# Tuning an antibody against a bacterial RidA protein

The target is a bacterial RidA family protein: MRVQFGDTVLLLISGTASVGPNGESLHPGDLRRQARRTFDNIKALLHSEAADWHDVVRTTVYLADMRDYDAFNEVRNAFYREETLIPFPASTCVEARLCRPDLLVEIEAMAVIPANRRA

The starting binder is an antibody Fv: VH: EVQLVESGAEVKKPGASVKVSCKASGYNFLVYDIHWVRQAPGQRLEWMGWIKPLYDIPKYSQKFQDRVTITRDTSASTAYMELSSLRSEDTAIYYCARMPASVNPSTGYPSDFDVNYWGQGTLVTVSS VL: QSALTQPASVSGSPGQSITISCTGTSSDAGGLDYVSWFQQHPGKAPKLMLYDLDLRPSGVSSRFSGSKSGNTASLTISGLQAEDEADYYCSSYASFSPGVFGGGTKLTVL

Predicted starting complex, target first:
Amino acid sequence: MRVQFGDTVLLLISGTASVGPNGESLHPGDLRRQARRTFDNIKALLHSEAADWHDVVRTTVYLADMRDYDAFNEVRNAFYREETLIPFPASTCVEARLCRPDLLVEIEAMAVIPANRRA
Amino acid sequence: EVQLVESGAEVKKPGASVKVSCKASGYNFLVYDIHWVRQAPGQRLEWMGWIKPLYDIPKYSQKFQDRVTITRDTSASTAYMELSSLRSEDTAIYYCARMPASVNPSTGYPSDFDVNYWGQGTLVTVSS
Amino acid sequence: QSALTQPASVSGSPGQSITISCTGTSSDAGGLDYVSWFQQHPGKAPKLMLYDLDLRPSGVSSRFSGSKSGNTASLTISGLQAEDEADYYCSSYASFSPGVFGGGTKLTVL
Repeated sequence: MRVQFGDTVLLLISGTASVGPNGESLHPGDLRRQARRTFDNIKALLHSEAADWHDVVRTTVYLADMRDYDAFNEVRNAFYREETLIPFPASTCVEARLCRPDLLVEIEAMAVIPANRRA
Repeated sequence: EVQLVESGAEVKKPGASVKVSCKASGYNFLVYDIHWVRQAPGQRLEWMGWIKPLYDIPKYSQKFQDRVTITRDTSASTAYMELSSLRSEDTAIYYCARMPASVNPSTGYPSDFDVNYWGQGTLVTVSS
Repeated sequence: QSALTQPASVSGSPGQSITISCTGTSSDAGGLDYVSWFQQHPGKAPKLMLYDLDLRPSGVSSRFSGSKSGNTASLTISGLQAEDEADYYCSSYASFSPGVFGGGTKLTVL
């Protein structure tokens, strides 16, 4: 979803999870692989809007089990360092029952880009 | 379709520099990372670095960080890799590559994840 | 610095299955979850065959599959064909050093 305010566009990235090209769940039961896939999927969605993770200002993370938080955070920090993000997006992480039983993490994101940027 | 076309082969003397170009077409050059990988004769593939073209942010392999410079020209949709202080062991084929896949517009899900597009390779020969 | 170890060569007959291994050190164990496999024919750029350990890009035959056990990732090619004769490289991202490649494995189809 794009919302334009003058020269600025707010990108609202809906909840994204570890899914493949045909919408199938990937890496069931494997939180670390699911987390990395989710970050890569968000990267692809950002690219379709002429944006990248450097434009992301906030994420909300939904974990099926908060006991997975440390493993999730290790993957997140590795991804953010690989992408050379400075600073990291603001984040809230909460426990929630996800829409599919084989998904362990879901992330939504907000990004800000200039209105003259083209896909 | 997506294409990466590299500059032609080069012959250089030790101590010189070489700058290889990689012209992209068929996609939005600004938002996909461009990687540089080389391969000496009979040797393994060796990652040199990448660039985020939109932000002009490069990242370099520790092995090459003091001799490699990766840049881009957004108006020409072209990335460059410059390797200085050339030695005979720098004789190799130099490739550029793009990752990752695009989003499927019909489903809104990512499509063709990890479809790599590679340039044809640029042979750089360093000889006295 | 960590290196991925591959056998120098493997061989098989048409129709057989073969497996190529890619062994990391204990410091590489987490990175093996993200192993990619590349096929390279002589004089050609590498082609991505597998990513995320066991996922196939669009257009890659289902004869190619991946797995992991401990510190070893494996590429399995079933129904071996003459055109599978090539060099195969594994690659994983070590923490903070993406693009680590194995030494390559020459597959010969007899």

The site centers on a helical stretch from Arg32 to Ser48, flanked by Val19 to His27, Ala50 to Asp55, Arg81 to Thr84 and the tail, Arg117 to Ala119. Binder residues are always labelled VH or VL, and unlabelled residues are the target's. Numbering runs sequentially along each chain.

Each round mutates the incumbent, the best design so far, and is compared with it. All structures and outcomes here are computational predictions of the interface, not measurements.

## 1. What if VH Leu30 becomes Arg and VH Tyr32 becomes Asp?

In CDR-H1, VH Leu30 has no stable contact with the target, while VH Tyr32 rests against His47.

Result: The pair is predicted to improve binding and becomes the incumbent. VH Arg30 hydrogen-bonds to the Arg118 backbone, a role VH Asn28 gives up, and VH Asp32 hydrogen-bonds to His47. VH Tyr55 and VH Lys59 also gain bonds to the target backbone. Better polar pairing may explain the gain, though neither mutation can be credited alone.

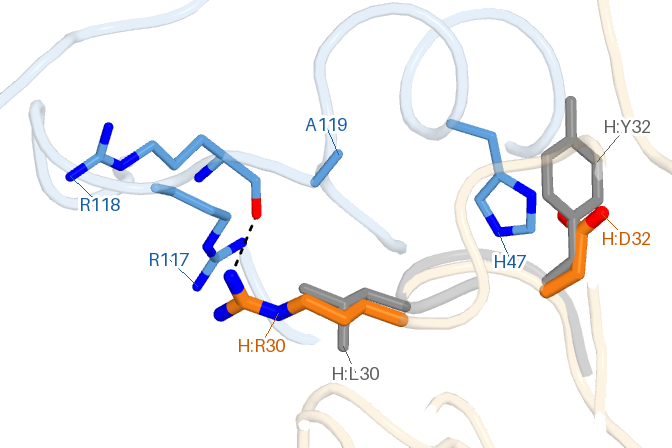
VH Leu30 to Arg and VH Tyr32 to Asp near His47 and Arg118, with old side chains gray, new ones orange and target residues blue. Only one of the repeated predictions is pictured each time, with dashes for its possible hydrogen bonds; only those that persist from model to model count as bonds in the text.

## 2. What does VH Asn28 to Arg do?

VH Asn28, in CDR-H1, now only grazes Ala119.

Result: The mutation is predicted to be tolerated, with no clear gain, so the incumbent stays. Arginine also just brushes Ala119, which fits the neutral outcome.

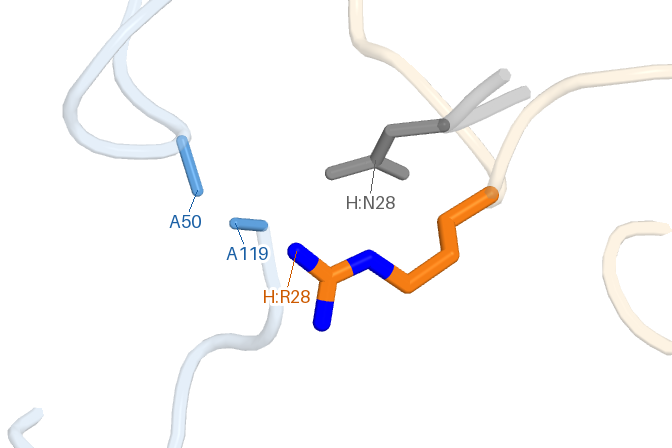
VH Asn28 to Arg near Ala50 and Ala119.

## 3. How do VH Val31 to Ala, VH Ser102 to Arg and VL Tyr93 to Phe fare?

VH Val31 lies against Ala50, VH Ser102 in CDR-H3 skims Ala44, and VL Tyr93 in CDR-L3 leans on Glu82.

Result: The trio is predicted to be severely damaging and is dropped. VH Ala31 sits against His47, VH Arg102 finds no lasting partner, and VL Phe93 only brushes Arg36 and Glu82. The backbone bonds that VH Tyr55 and VH Lys59 gained in round 1 vanish, and VH Val103 leaves Leu45, suggesting a disturbance beyond the mutated positions.

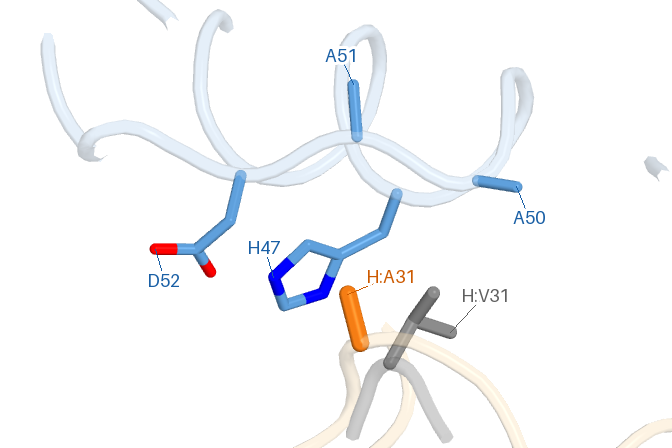
VH Val31 to Ala near His47, Ala50 and Asp52.

## 4. What happens with VH Trp50 to Tyr, VH Pro58 to Ala and VH Phe113 to Tyr?

In CDR-H2, VH Trp50 rests on Glu83 and VH Pro58 has no regular partner. VH Phe113, in CDR-H3, grazes Arg37.

Result: This design outperforms the incumbent in silico and replaces it. VH Tyr50 hydrogen-bonds to Thr84 and the Glu82 backbone, while VH Ala58 and VH Tyr113 make no persistent contact. A hydroxyl plausibly suits this polar patch better than a bulky indole, but the other mutations could contribute by shaping their loops.

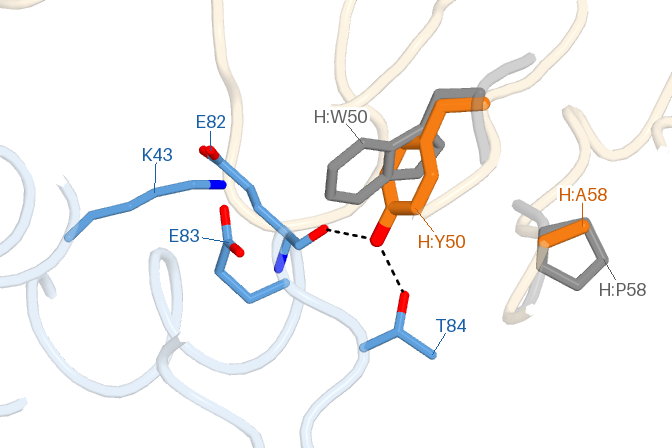
VH Trp50 to Tyr and VH Pro58 to Ala, shown with Glu82, Glu83 and Thr84.

## 5. What comes of VH Ala101 to Thr and VH Pro110 to Met?

Both are in CDR-H3. VH Ala101 nestles against Lys43, Ala44 and His47, and its backbone hydrogen-bonds to His47. VH Pro110 sits on Asn41.

Result: The design is predicted to bind far more weakly and is discarded. VH Thr101 keeps only faint contact with Ala44 and His47. VH Met110 reaches Asp40 and bonds to Arg37 through its backbone, but VH Tyr109 leaves Pro21 and Gly23. A branched residue may not fit so close to the helix, and losing proline may loosen the loop.

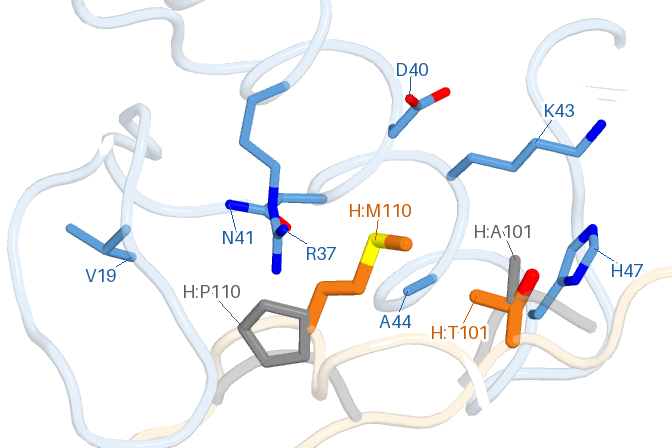
VH Ala101 to Thr and VH Pro110 to Met near Arg37, Asp40, Asn41, Ala44 and His47.

## 6. What follows from VH Asp32 to Tyr, VH Tyr50 to Trp and VH Ala58 to Pro?

These restore starting residues. VH Asp32 bonds to His47, VH Tyr50 bonds to Thr84 and the Glu82 backbone, and VH Ala58 has no target partner.

Result: The reversion is predicted to impair binding and is not kept. VH Tyr32 merely rests on His47, VH Trp50 skims Glu82 and Glu83, and VH Pro58 stays out of contact. The lost hydrogen bonds are a likely cost, consistent with rounds 1 and 4.

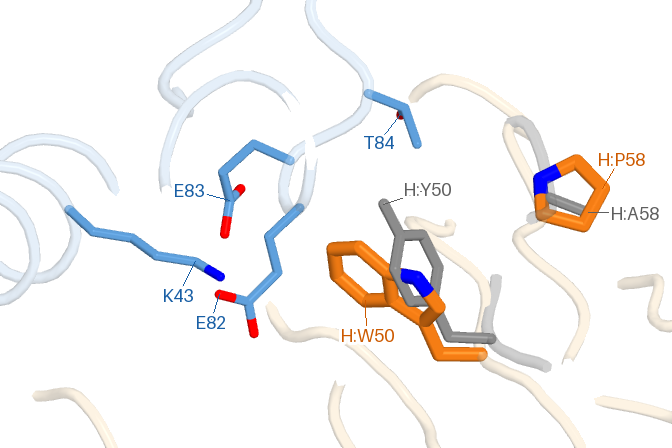
VH Tyr50 to Trp and VH Ala58 to Pro, shown with Glu82, Glu83 and Thr84.

## 7. What does VL Asp52 to Val change?

VL Asp52, in CDR-L2, forms a salt bridge with Arg37, a hydrogen bond to His27 and a backbone bond to Arg33.

Result: The mutant underperforms in silico, and aspartate stays. Valine makes only glancing contact with Arg33. A nonpolar side chain cannot replace the charge pairing, and small gains in CDR-H3 apparently fail to compensate.

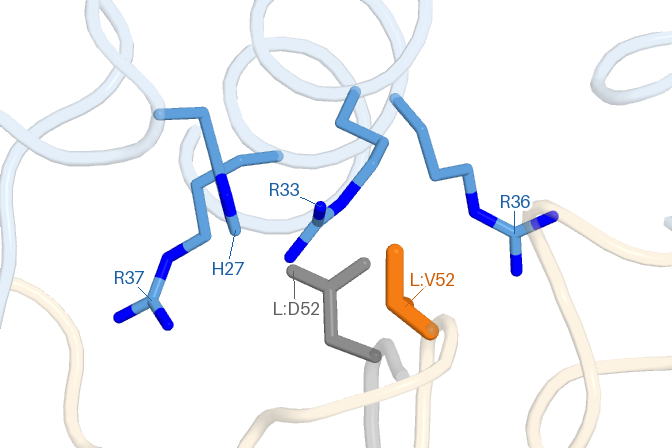
VL Asp52 to Val near His27, Arg33 and Arg37.

## 8. What does VH Asn28 to Arg do in this background?

The incumbent now carries the round 4 mutations, and VH Asn28 lies against Ala119 and bonds to its backbone.

Result: This time the mutation is predicted to be advantageous, and it is carried forward. Arginine still lies against Ala119 but lacks the hydrogen bond, so the contacts do not explain the gain. The contrast with round 2 suggests the effect depends on context.

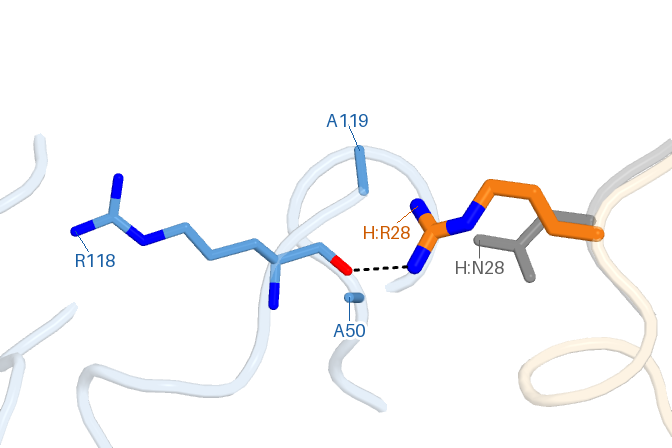
VH Asn28 to Arg near Ala50, Arg118 and Ala119.

## 9. How does VH Val115 to Lys fare?

VH Val115, late in CDR-H3, has no consistent target contact.

Result: Predicted binding is essentially unchanged, and the incumbent stands. Lysine finds no partner either, probably because this position lies outside the interface.

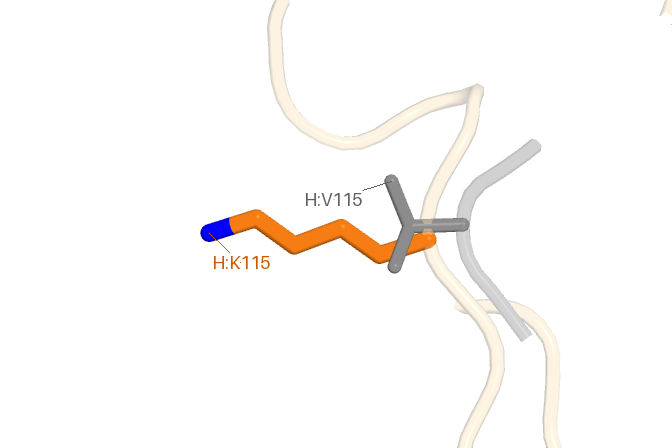
VH Val115 to Lys, with no target residue close enough to be drawn.

## 10. What happens with VL Leu53 to Trp and VL Tyr93 to Val?

VL Leu53, in CDR-L2, lies against Arg33. VL Tyr93 now only brushes Arg36 and Glu82.

Result: The design is predicted to bind more tightly and becomes the incumbent. VL Trp53 spans His27 and Arg33, while VL Val93 grazes Glu82. Nearby, the VL Leu32 backbone bonds to Arg33, and VL Asp33 settles against Arg32. A broad aromatic ring suits histidine and arginine neighbors, making tryptophan a plausible contributor, though it is not tested alone.

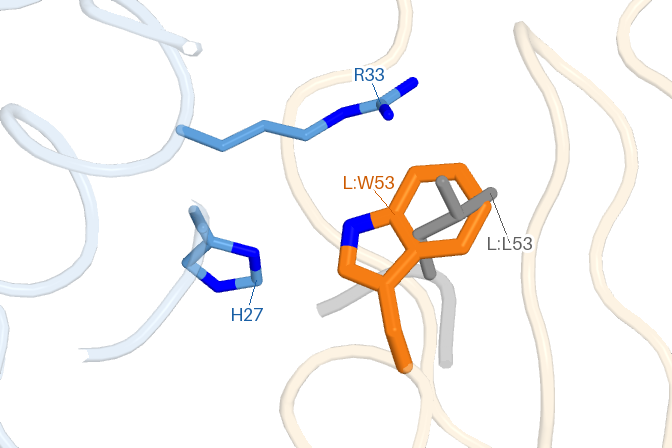
VL Leu53 to Trp beside His27 and Arg33.

## 11. What comes of VH Val31 to Tyr, VL Asp33 to Ser and VL Tyr51 to Asp?

VH Val31 touches His47, Ala50 and Ala119. VL Asp33, in CDR-L1, lies against Arg32 and Arg36 and forms a salt bridge with Arg32. Framework residue VL Tyr51 skims Pro21 and Arg37.

Result: The set is predicted to be damaging and is left behind. VH Tyr31 keeps Ala50 and bonds to His47 through its backbone, but loses Ala119. VL Ser33 retains only Arg36, and VL Asp51 loses touch with the target. The missing salt bridge is one possible cause.

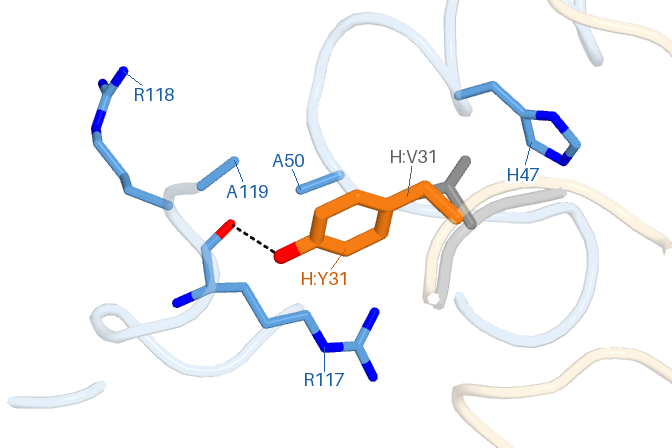
VH Val31 to Tyr near His47, Ala50 and Ala119.

## 12. What if VH Arg30 becomes Leu and VL Trp53 becomes Leu?

Both return to their starting identity. VH Arg30 now rests on Ala119, and VL Trp53 covers His27 and Arg33.

Result: The pair underperforms in silico, so the incumbent holds. VH Leu30 still reaches Ala119, but VL Leu53 misses His27. VL Leu32 loses its bond to Arg33, and VL Asp33 its salt bridge to Arg32. This pattern points toward the tryptophan without isolating it.

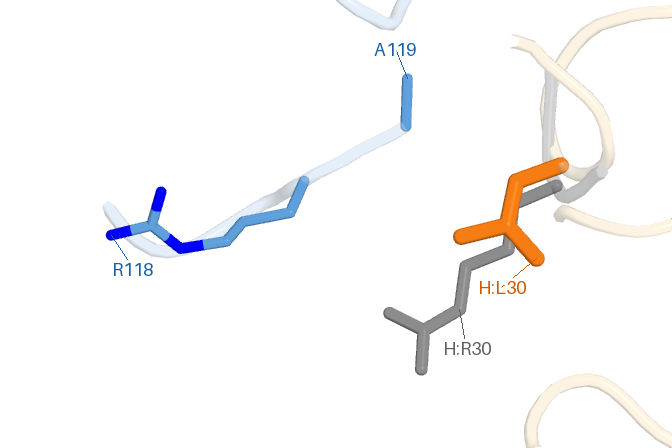
VH Arg30 to Leu near Arg118 and Ala119.

## 13. How do VH Val31 to Thr, VH Asp33 to Tyr and VH Ile57 to Leu fare?

VH Val31 contacts His47, Ala50 and Ala119. VH Asp33, also in CDR-H1, forms a salt bridge with Lys43 but sits near the acidic Asp52 and Glu83. VH Ile57, in CDR-H2, touches His54 and Thr84.

Result: The combination is predicted to impair binding sharply and is dropped. VH Tyr33 meets His47 and hydrogen-bonds to Asp52 and Glu83, but the salt bridge is gone. VH Thr31 keeps only Ala50, and VH Leu57 only Thr84. The lost charge pair and packing seem to outweigh any relief from repulsion.

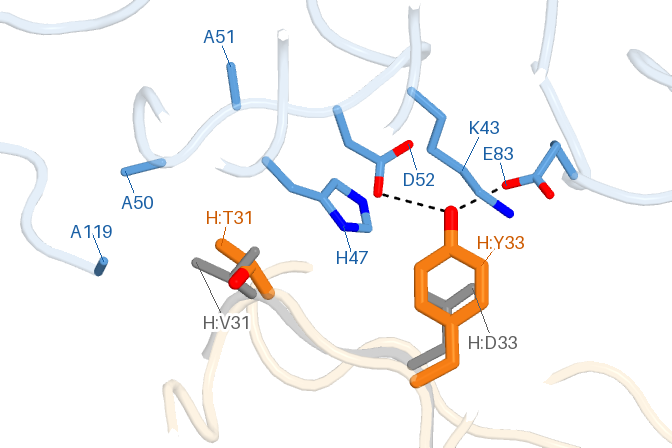
VH Asp33 to Tyr and VH Val31 to Thr near Lys43, His47, Ala50, Asp52 and Glu83.

## 14. What follows from VH Ser111 to Glu, VH Tyr113 to Leu and VL Asp33 to Glu?

In CDR-H3, VH Ser111 grazes Pro21, and VH Tyr113 brushes Arg37 and Asp40. VL Asp33 pairs with Arg32 and touches Arg36.

Result: The design is predicted to bind more weakly and is not adopted. VL Glu33 preserves the salt bridge but leaves Arg36, VH Glu111 still grazes Pro21, and VH Leu113 has no lasting contact. These modest changes do not identify a cause.

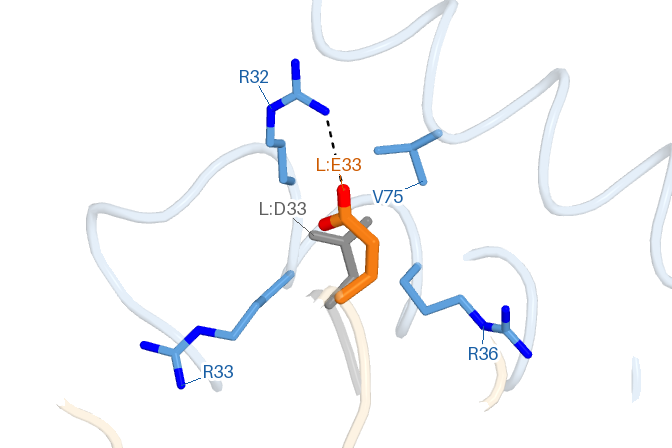
VL Asp33 to Glu near Arg32, Arg33 and Arg36.

## 15. What does VL Asp52 to Tyr change?

VL Asp52 hydrogen-bonds to His27 and lies against Arg37, forming a salt bridge.

Result: The mutation is predicted to be highly damaging, and the incumbent remains. Tyrosine rests on His27 and Arg37 and bonds to Asp40, but the original polar links disappear, as does the VL Leu32 bond to Arg33. Together with round 7, this suggests that packing cannot substitute for the carboxylate.

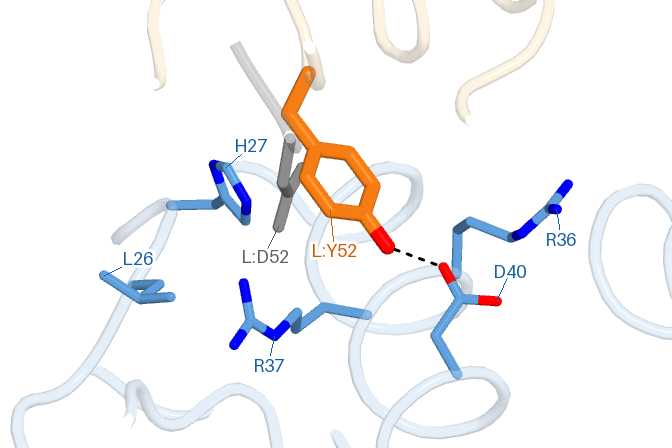
VL Asp52 to Tyr near His27, Arg37 and Asp40.

## What this target wants

The best design comes from round 10. It carries VH Arg28, Arg30, Asp32, Tyr50, Ala58 and Tyr113, plus VL Trp53 and Val93. It is predicted to bind far more tightly than the starting Fv, with a confidently modelled interface.

Final sequence: VH: EVQLVESGAEVKKPGASVKVSCKASGYRFRVDDIHWVRQAPGQRLEWMGYIKPLYDIAKYSQKFQDRVTITRDTSASTAYMELSSLRSEDTAIYYCARMPASVNPSTGYPSDYDVNYWGQGTLVTVSS VL: QSALTQPASVSGSPGQSITISCTGTSSDAGGLDYVSWFQQHPGKAPKLMLYDWDLRPSGVSSRFSGSKSGNTASLTISGLQAEDEADYYCSSVASFSPGVFGGGTKLTVL

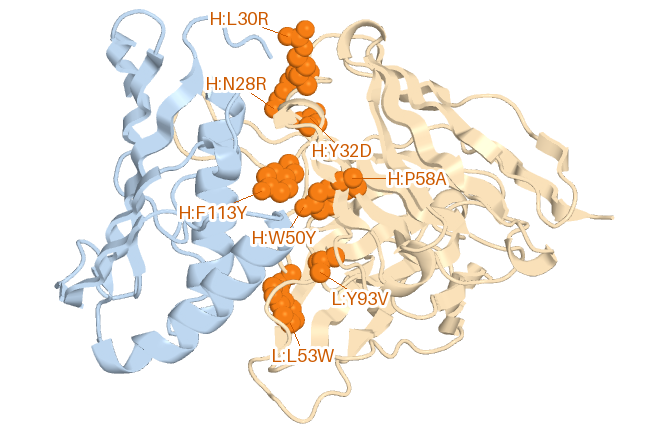
The final complex, with the target pale blue, the binder pale orange and side chains that differ from the start as orange spheres.

The predictions favor acidic side chains opposite the helix's basic residues. VL Asp52, facing Arg37 and His27, has the clearest support because it is mutated alone. Grouped mutations also favor VL Asp33 at Arg32 and VH Asp33 at Lys43. Beside this charged patch, they favor a broad aromatic at VL 53, covering His27 and Arg33.

In CDR-H2, the models favor VH Tyr50 bonding to Thr84 and the neighboring backbone, and retain VH Lys52 and VH Tyr55 against Asp52, Glu83 and Asp55. Compact nonpolar residues appear to suit the helix and its edge: VH Val31, VH Ala101, VH Val103 and VH Pro110. VH Arg28 and the pair VH Arg30 and VH Asp32 are also favored, for less certain reasons.

The predictions argue against trading salt bridges for neutral contacts, even when new hydrogen bonds appear, and against enlarging the small CDR-H3 residues that lie along the helix.